# Binding a charged helical surface on a sigma factor sensor

A surface rich in arginine poses a particular chemical problem. Each arginine ends in a positive charge but has a long, partly nonpolar stem, so a binder has both electrostatics and packing to contend with. The sensor of an ECF-type sigma factor from Owenweeksia hongkongensis presented such a surface, largely helical and interspersed with acidic and hydrophobic residues.

Target sequence: MNIIRITLALLLFSGSLMAQREKPSEEMREKIESMRIAYITEKINLTPEEAQVFWPVYNQYREEFEKIIHRVEPNGKPPHHLSDEELNKMSDKEVREMLTNEMEKQKLLVEHREKYFKKFTEILPIKKVALLYDAEREFQRKLMRQISDRGHEKGK

Starting design, a 90-residue minibinder: MKRKERRRELLEELEDLTEDLYELMGDDYGELEAFFEFVVINVLSGDDDPDAILNSEGFSIFSPFSDDVRKLMKEYIELAIELLELLDDE

Modelled complex:
């Protein structure tokens, strides 16, 4: 019991300090990415030759995705839900720019998906591309289980 | 309720909610992935306000999330917070 709680508490403390929130976010994001890679490796039966060409493309796919999804608004801030009060204080021009920026983000996401579908099918059989997408969806579905099992099994 | 049994229930509910969100949103193009990772980061950092997480500066709010999607997202965050509290008690 104490080991599991200490492990989880250490993760929480790394994220709870105000001055270090940006750094703990990067650290946790890297841990999630490492877990994703391990999960995909387990689920996809890549030959050594396939793996050698796949992982560089997958890493590029992930890097470009992260740039798009964390896209900031023209004012340098990330998008956020606007309250009625915030919206009422904005000019029509500002609202138009906000809506246009969101539409551009959606366009970039679609283009990214299509670009990498083409690239993955060039280097993997189509059935392994399907396994990749299934593994990614299953990883997200089981994300909290992966986190829980990692801490729990260590404290066994 | 026993802690291990409740943990198993919470994990099953979280996984079911994830599938429901994917079915409801259809072609999300990665926005749900960003949501799930953002929840993990914020809940593990001690944030316990589901509405604050949904509306935080680090999450895109300009995607057309329906009321049904946002309701399920809120439920996901609530259960994730309960799971963390339960793991902390071990």
């Amino acid at each position: 019991m104490n080991i599991i709680r200490i492990t989880l508490a250490l993760l929480l403390f790394s994220g709870s300090l105000m001055a270090q929130r940006e750094k703990p976010s990067e650290e946790m994001r890297e841990k999630i990415e490492s877990m994703r890679i391990a999960y995909i490796t387990e689920k996809i039966n890549l030959t050594p030759e396939e793996a050698q060409v796949f992982w560089p493309v997958y890493n590029q796919y992930r890097e470009e995705f992260e740039k798009i999804i964390h896209r900031v608004e023209p004012n340098g801030k990330p998008p956020h839900h606007l309250s009625d009060e915030e919206l009422n204080k904005m000019s029509d021009k500002e609202v138009r720019e906000m809506l246009t920026n969101e539409m551009e983000k959606q366009k970039l996401l679609v283009e990214h998906r299509e670009k990498y579908f083409k690239k993955f099918t060039e280097i993997l059989p189509i059935k392994k591309v399907a396994l990749l997408y299934d593994a990614e969806r299953e990883f997200q579905r089981k994300l909290m289980r992966q986190i829980s099992d990692r801490g729990h099994e260590k404290g066994k | 309720m026993k802690r291990k049994e409740r943990r198993r229930e919470l994990l099953e509910e979280l996984e079911d909610l994830t599938e429901d969100l994917y079915e409801l949103m259809g072609d999300d193009y990665g926005e749900l992935e960003a949501f799930f990772e953002f929840v993990v980061i914020n809940v593990l950092s001690g944030d316990d306000d589901p509405d604050a997480i949904l509306n935080s500066e680090g999450f895109s709010i300009f995607s057309p999330f329906s009321d049904d999607v946002r309701k399920l997202m809120k439920e996901y965050i609530e259960l994730a917070i309960e799971l963390l509290e339960l793991l902390d008690d071990e």

All structures and binding effects described here were computed, and none was measured. Each design was made from the best design so far and compared with it.

## Helix 1 and the flanking positions

The first design combined E15K, E31I and D89F. Binder E15 had packed against target R141 and K142 and formed a salt bridge with R145. Binder E31 had hydrogen-bonded to target Q106 near the like-charged E102, while D89 had no lasting contact. These substitutions were predicted to make the binder far inferior to the starting design, and no reliable complex emerged. A lysine facing basic residues was a plausible cause, but the other changes could have contributed.

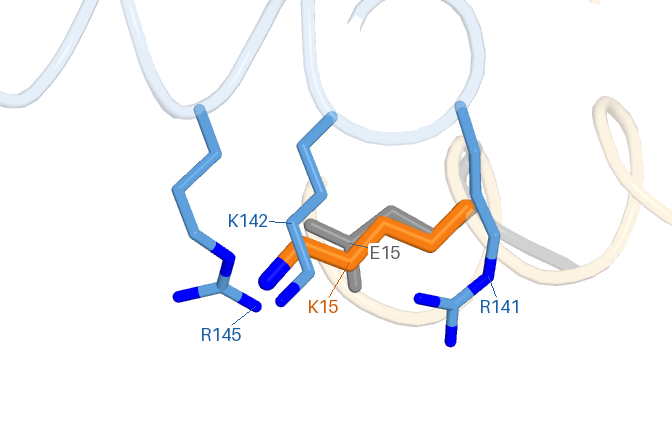
E15K overlaid on the earlier pose near target R141, K142 and R145, with the old side chain gray, the new one orange and target residues blue. Throughout, dashed lines are the polar contacts of just the one model drawn; the text counts only contacts that most of the models share.

The next design paired E15Q, at the same salt bridge, with G30D, where the glycine had grazed target F65 and I69. For this variant, predicted affinity declined sharply, again without a credible binding mode. Glutamine lacked the charge that paired with target R145, although the aspartate introduced beside hydrophobic residues was also suspect.

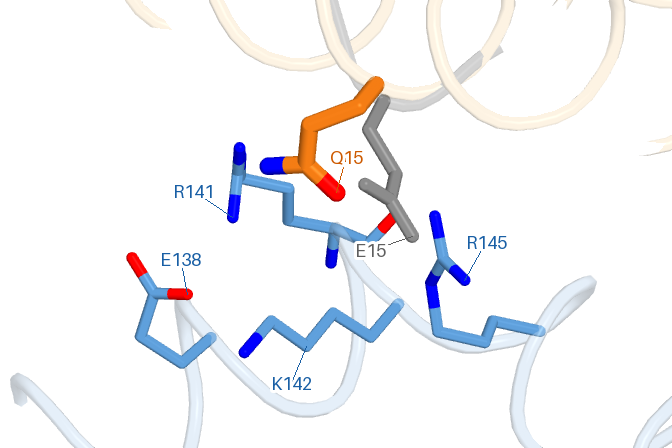
E15Q overlaid on the earlier pose near target E138, R141, K142 and R145.

S56P replaced a loop serine that had only brushed target H80. With this substitution, affinity was expected to fall steeply, and the binder could not be placed with confidence. So slight a contact did not explain the loss; proline may have restricted the loop's backbone.

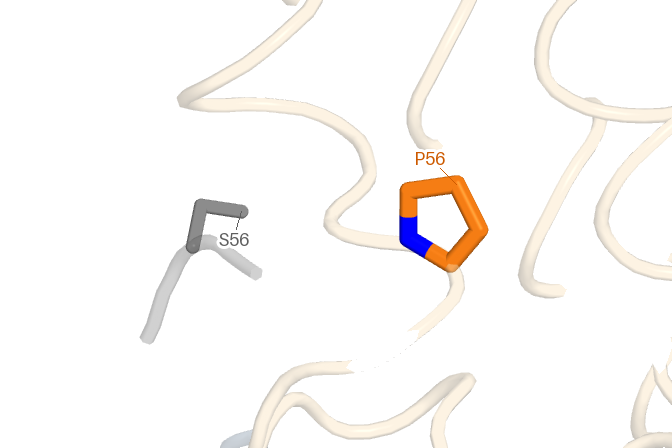
S56P overlaid on the earlier pose, with no target residue close enough to draw.

R7N changed an arginine that had packed against target H152 and hydrogen-bonded to it. Predicted affinity was greatly diminished, and no dependable pose was found. Asparagine may have been too short to reach the histidine. The starting design remained the best so far.

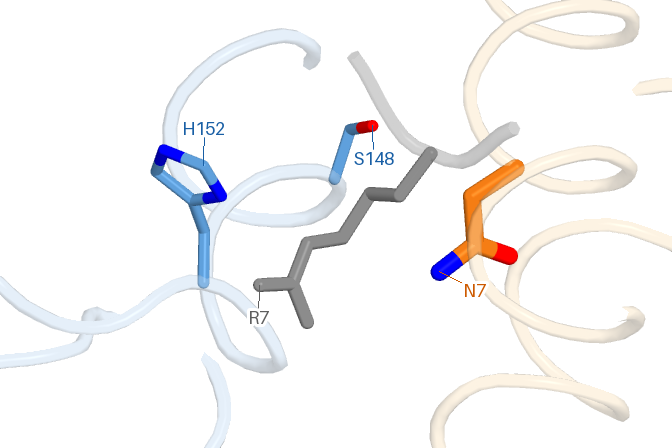
R7N near target S148 and H152.

## Where helices 1 and 2 meet the target

E19D and F36L were introduced together. Binder E19 had formed a salt bridge with target R137, and F36 had rested against target Q140. The pair was predicted to make the binder superior to the starting design, and both were kept. In a shifted pose, D19 packed and paired with target R141, while L36 still lay against Q140. Binder E31 gained a salt bridge with target K105, and I41 and L44 reached target I32 and I147, respectively. The smaller side chains may have let the helices settle more favorably, though their effects could not be separated.

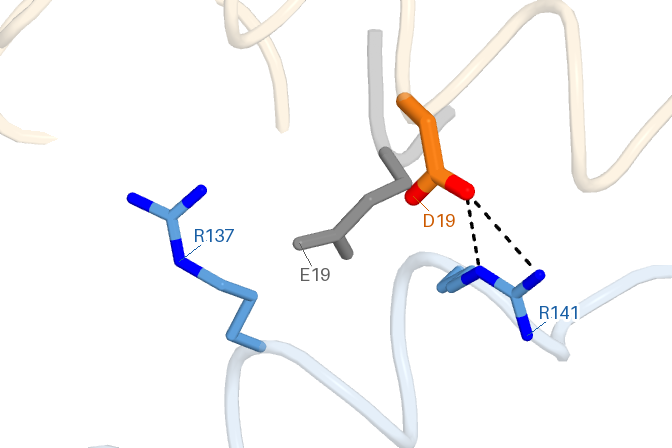
E19D near target R137 and R141.

V40H altered a valine that had packed against target L143, M144 and I147. For this variant, modelled affinity improved, and it became the best design so far. The pose shifted again: H40 retained L143 and M144, gave up I147, and both packed against and hydrogen-bonded to target Q140. Histidine probably suited this boundary between polar and nonpolar surface because its ring could serve both.

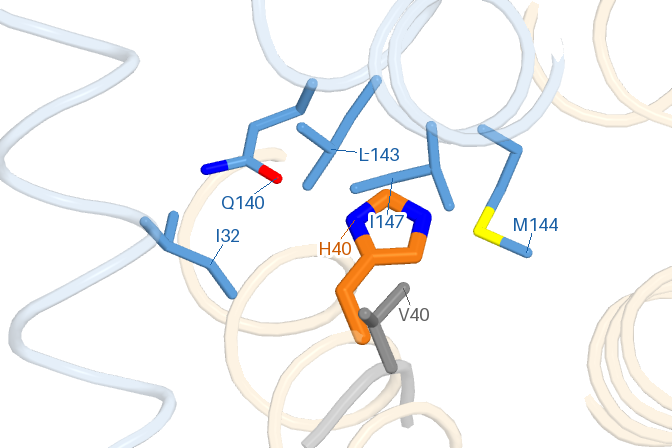
V40H among target I32, Q140, L143, M144 and I147.

The following design combined D28H, E33N and A34Y. Binder D28 had skimmed target L109, E33 had packed against R137, and A34 against F65. With these substitutions, affinity was expected to increase, and all three were carried forward. As the binder repositioned, Y34 spread across target F65, E66, I69 and H70, hydrogen-bonding to the last. Binder N33 lay against target E136, and H28 only grazed Q106. The backbones of binder D27 and E37 gained hydrogen bonds to target R113 and Q140, respectively. The tyrosine's broad contact offered an attractive explanation, but it was never tested alone.

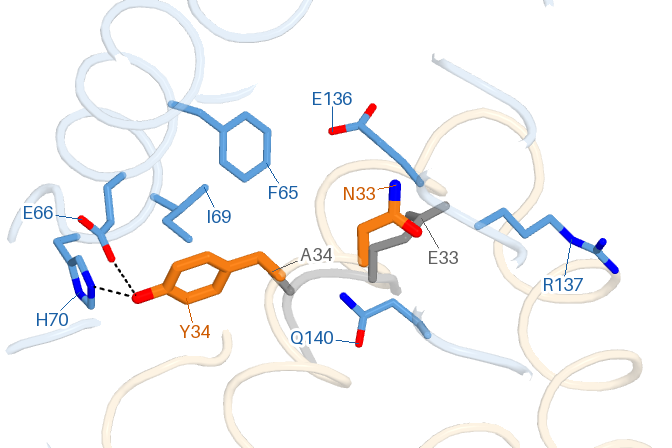
A34Y and E33N near target F65, E66, I69, H70, E136, R137 and Q140.

## Along helix 2

E37K reversed the charge of a glutamate that had formed salt bridges with target R36 and R62, hydrogen-bonded to Q140 and packed against I32. Predicted affinity fell far below that of the best design so far. K37 found no stable partner, the pose moved, and binder Y34 and I41 lost some packing. The target arginines that had attracted glutamate probably repelled lysine.

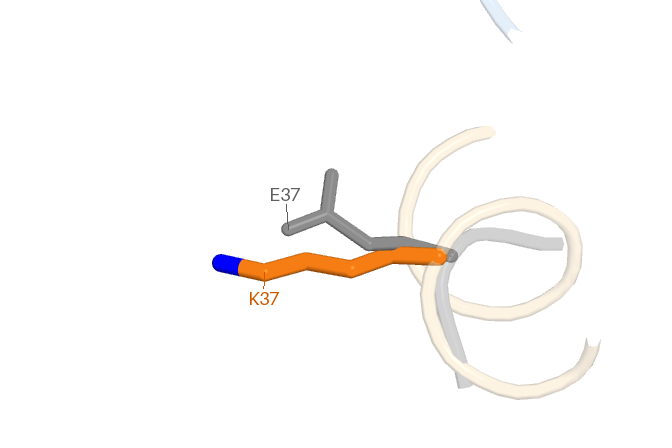
E37K with the old binder overlaid on the new pose, and no target residue close enough to draw.

S45A removed the hydroxyl from a serine in faint contact with target P24, S25 and M28. The substitution left the binder on par with the best design so far in predicted binding, and it was not retained. A45 packed against target P24 and S25, suggesting that either small residue fitted this edge.

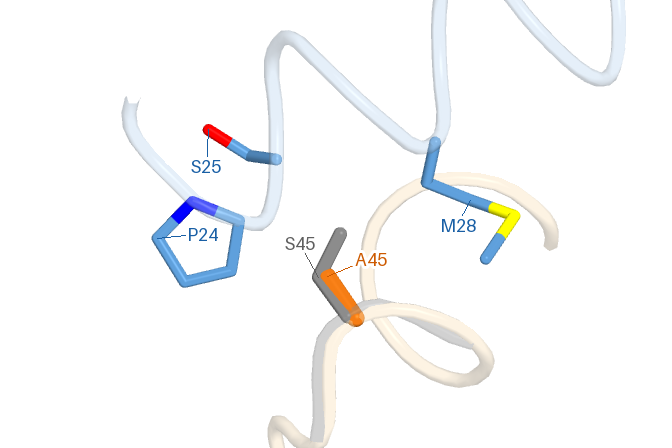
S45A beside target P24, S25 and M28.

G30Q added a side chain where glycine had scarcely met target F65. For this variant, computed affinity held steady, so the glycine stayed. Q30 packed against F65 and hydrogen-bonded to target Y61. The cost of stripping water from the amide may have offset these gains.

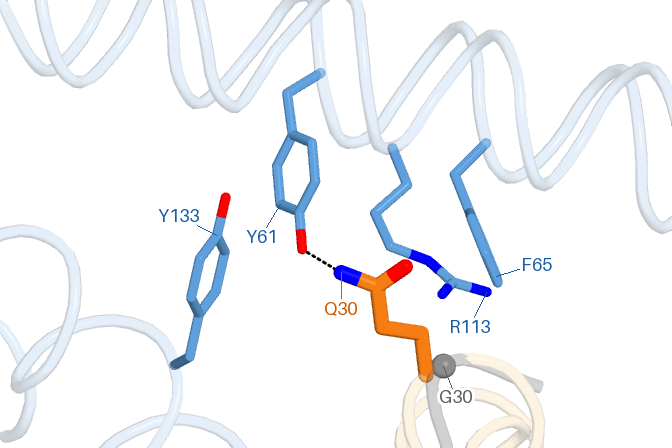
G30Q near target Y61, F65, R113 and Y133.

## The basic patches and their surroundings

Another design combined E15D, E37S and F59Q. Binder E15 had packed against target R141 and paired with R145, E37 had bridged target R36 and R62, and F59 had brushed target H80 and H81. With these changes, affinity was expected to drop heavily, and no trustworthy complex was obtained. Losing the charge at position 37 was a likely contributor, in keeping with E37K, but this design did not isolate it.

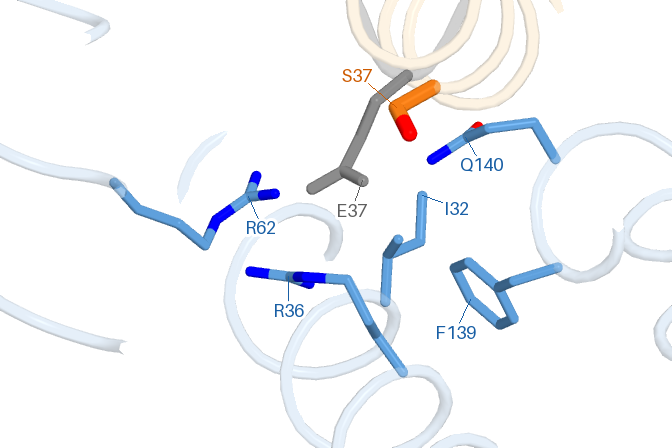
E37S overlaid on the earlier pose near target I32, R36, R62, F139 and Q140.

R7H, E12A and L36H were then tested together. By this stage binder R7 had only marginal contact with target S148 and H152, as did E12 with R145, while L36 packed against Q140. Predicted affinity was much diminished, and the set was discarded. H7 still grazed target S148, A12 made no steady contact, and H36 stayed against Q140. Elsewhere, binder E37 lost its packing on target I32 and approached the like-charged E66, and binder D27 lost its bond to target R113. These indirect changes may have mattered, but could not be traced to one substitution.

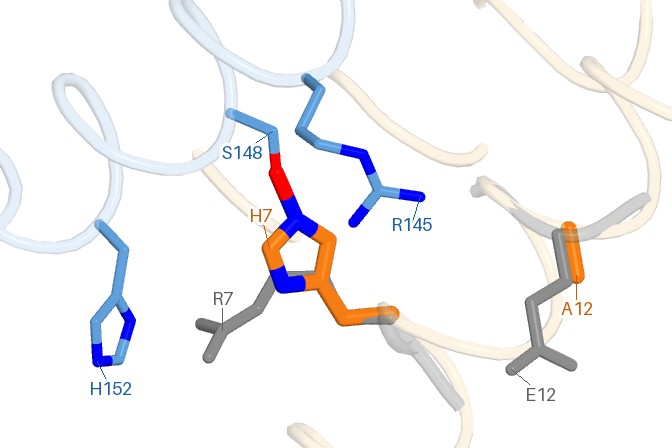
R7H and E12A near target R145, S148 and H152.

E15D alone shortened the glutamate that had lain against target R141 and paired with R145. It was predicted to make the binder inferior to the best design so far. D15 kept the salt bridge but no longer packed against R141; binder D19 also lost its packing there, and L11 came away from target M144. Charge alone was apparently insufficient, and glutamate's extra methylene probably helped seat helix 1.

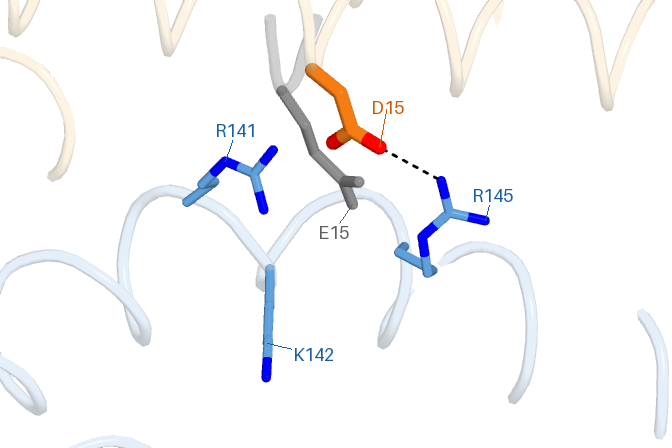
E15D near target R141, K142 and R145.

## The loops and neighboring helical positions

P64S replaced a loop proline with no persistent target contact. For this variant, predicted affinity was essentially unchanged, and the proline was kept. S64 just reached target Q106, apparently too lightly to matter.

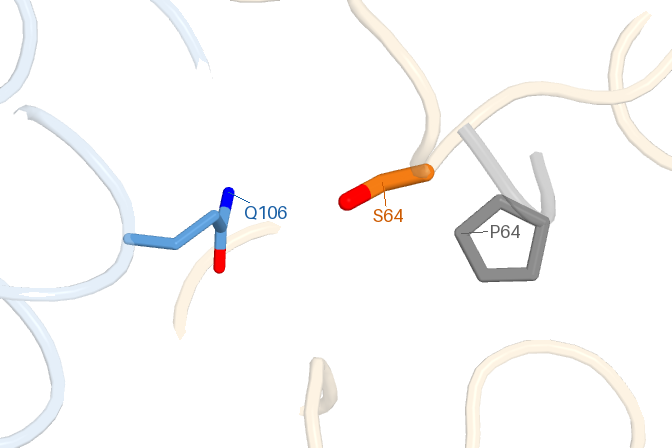
P64S near target Q106, with the old binder overlaid on the new pose.

E15D was next paired with D27A. Binder E15 had engaged target R141 and R145, and the backbone of D27 had hydrogen-bonded to target R113. With both substitutions, affinity was expected to decrease, and neither was adopted. D15 again kept only its salt bridge, and A27 lost contact, although binder R7 gained bonds to target S148 and D149. The same packing was lost as with E15D alone, so that substitution could have accounted for the decline.

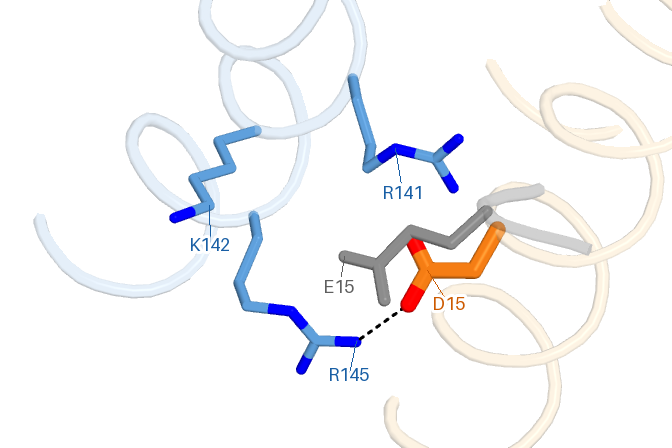
E15D, in the design also carrying D27A, near target R141, K142 and R145.

R70H changed an arginine in binder helix 4 that had packed against target H81. Predicted affinity stayed about level, and the arginine remained. The new histidine made only glancing contact with H81, while binder S60 gained packing on target P78, perhaps in compensation.

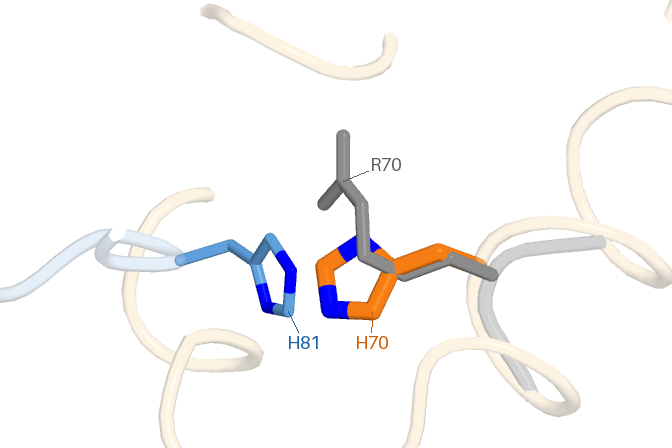
R70H beside target H81.

Y29S removed an aromatic ring that by now barely reached target R113. The binder was predicted to be comparable to the best design so far, which was left unchanged. S29 had no steady contact, suggesting that the tyrosine contributed little in this pose.

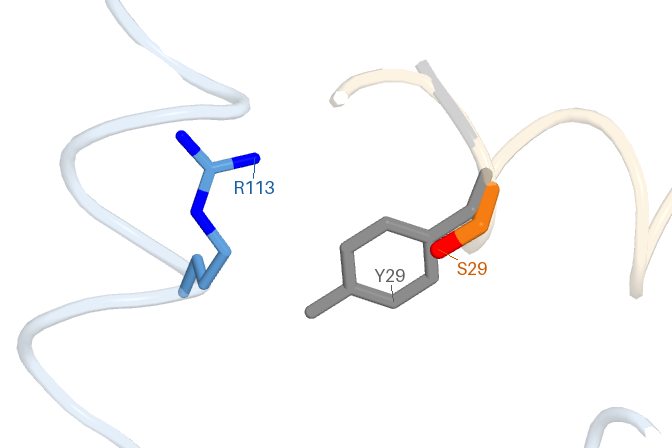
Y29S near target R113.

D19A, Y22E and E57L were introduced as a group. Binder D19 had packed and paired with target R141, Y22 had rested on R137, and E57 had skimmed P79 and H80. For this variant, modelled affinity declined severely, and it was set aside. A19 lost contact, E22 took over the salt bridge to target R141, and L57 brushed K105. The pose shifted, and binder E15 and T18 lost their packing on R141. Relocating the charge apparently did not replace the original arrangement, though no single substitution could be blamed.

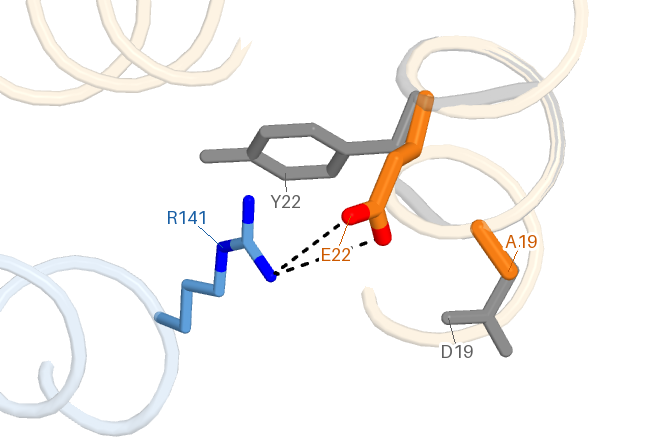
Y22E and D19A near target R141, with the old binder overlaid on the new pose.

## The resulting interface

The best design overall carried E19D, D28H, E33N, A34Y, F36L and V40H. Its complex was modelled with confidence, and it was predicted to bind far better than the starting design.

Final sequence: MKRKERRRELLEELEDLTDDLYELMGDHYGELNYFLEFVHINVLSGDDDPDAILNSEGFSIFSPFSDDVRKLMKEYIELAIELLELLDDE

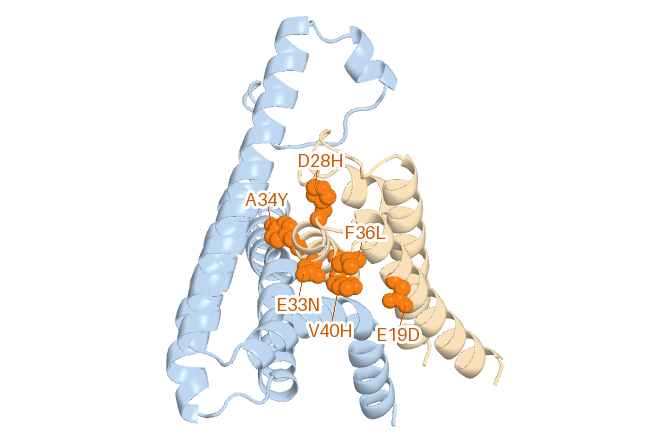
The final complex, with the target pale blue, the binder pale orange and side chains that differ from the start shown as orange spheres.

The predictions favored acidic side chains that also packed against the target: binder E37 between target R36 and R62, E15 against R141 and R145, and D19 at R141. At position 15, glutamate was preferred to the shorter aspartate.

They also favored histidine at binder position 40, spanning target Q140, L143 and M144. Tyrosine at 34, covering target F65 and I69, and leucine at 36 belonged to favorable combinations. Nonpolar residues completed the interface, with binder L11, L14, L83 and L84 around target M144, and I41 and L44 against target I32.

The changes to avoid were charge reversal at binder position 37, shortening at 15 and, at least in the starting design, proline at 56 or asparagine at 7. Positions 29, 30, 45, 64 and 70 tolerated the single substitutions tested, but added contacts there brought no predicted gain.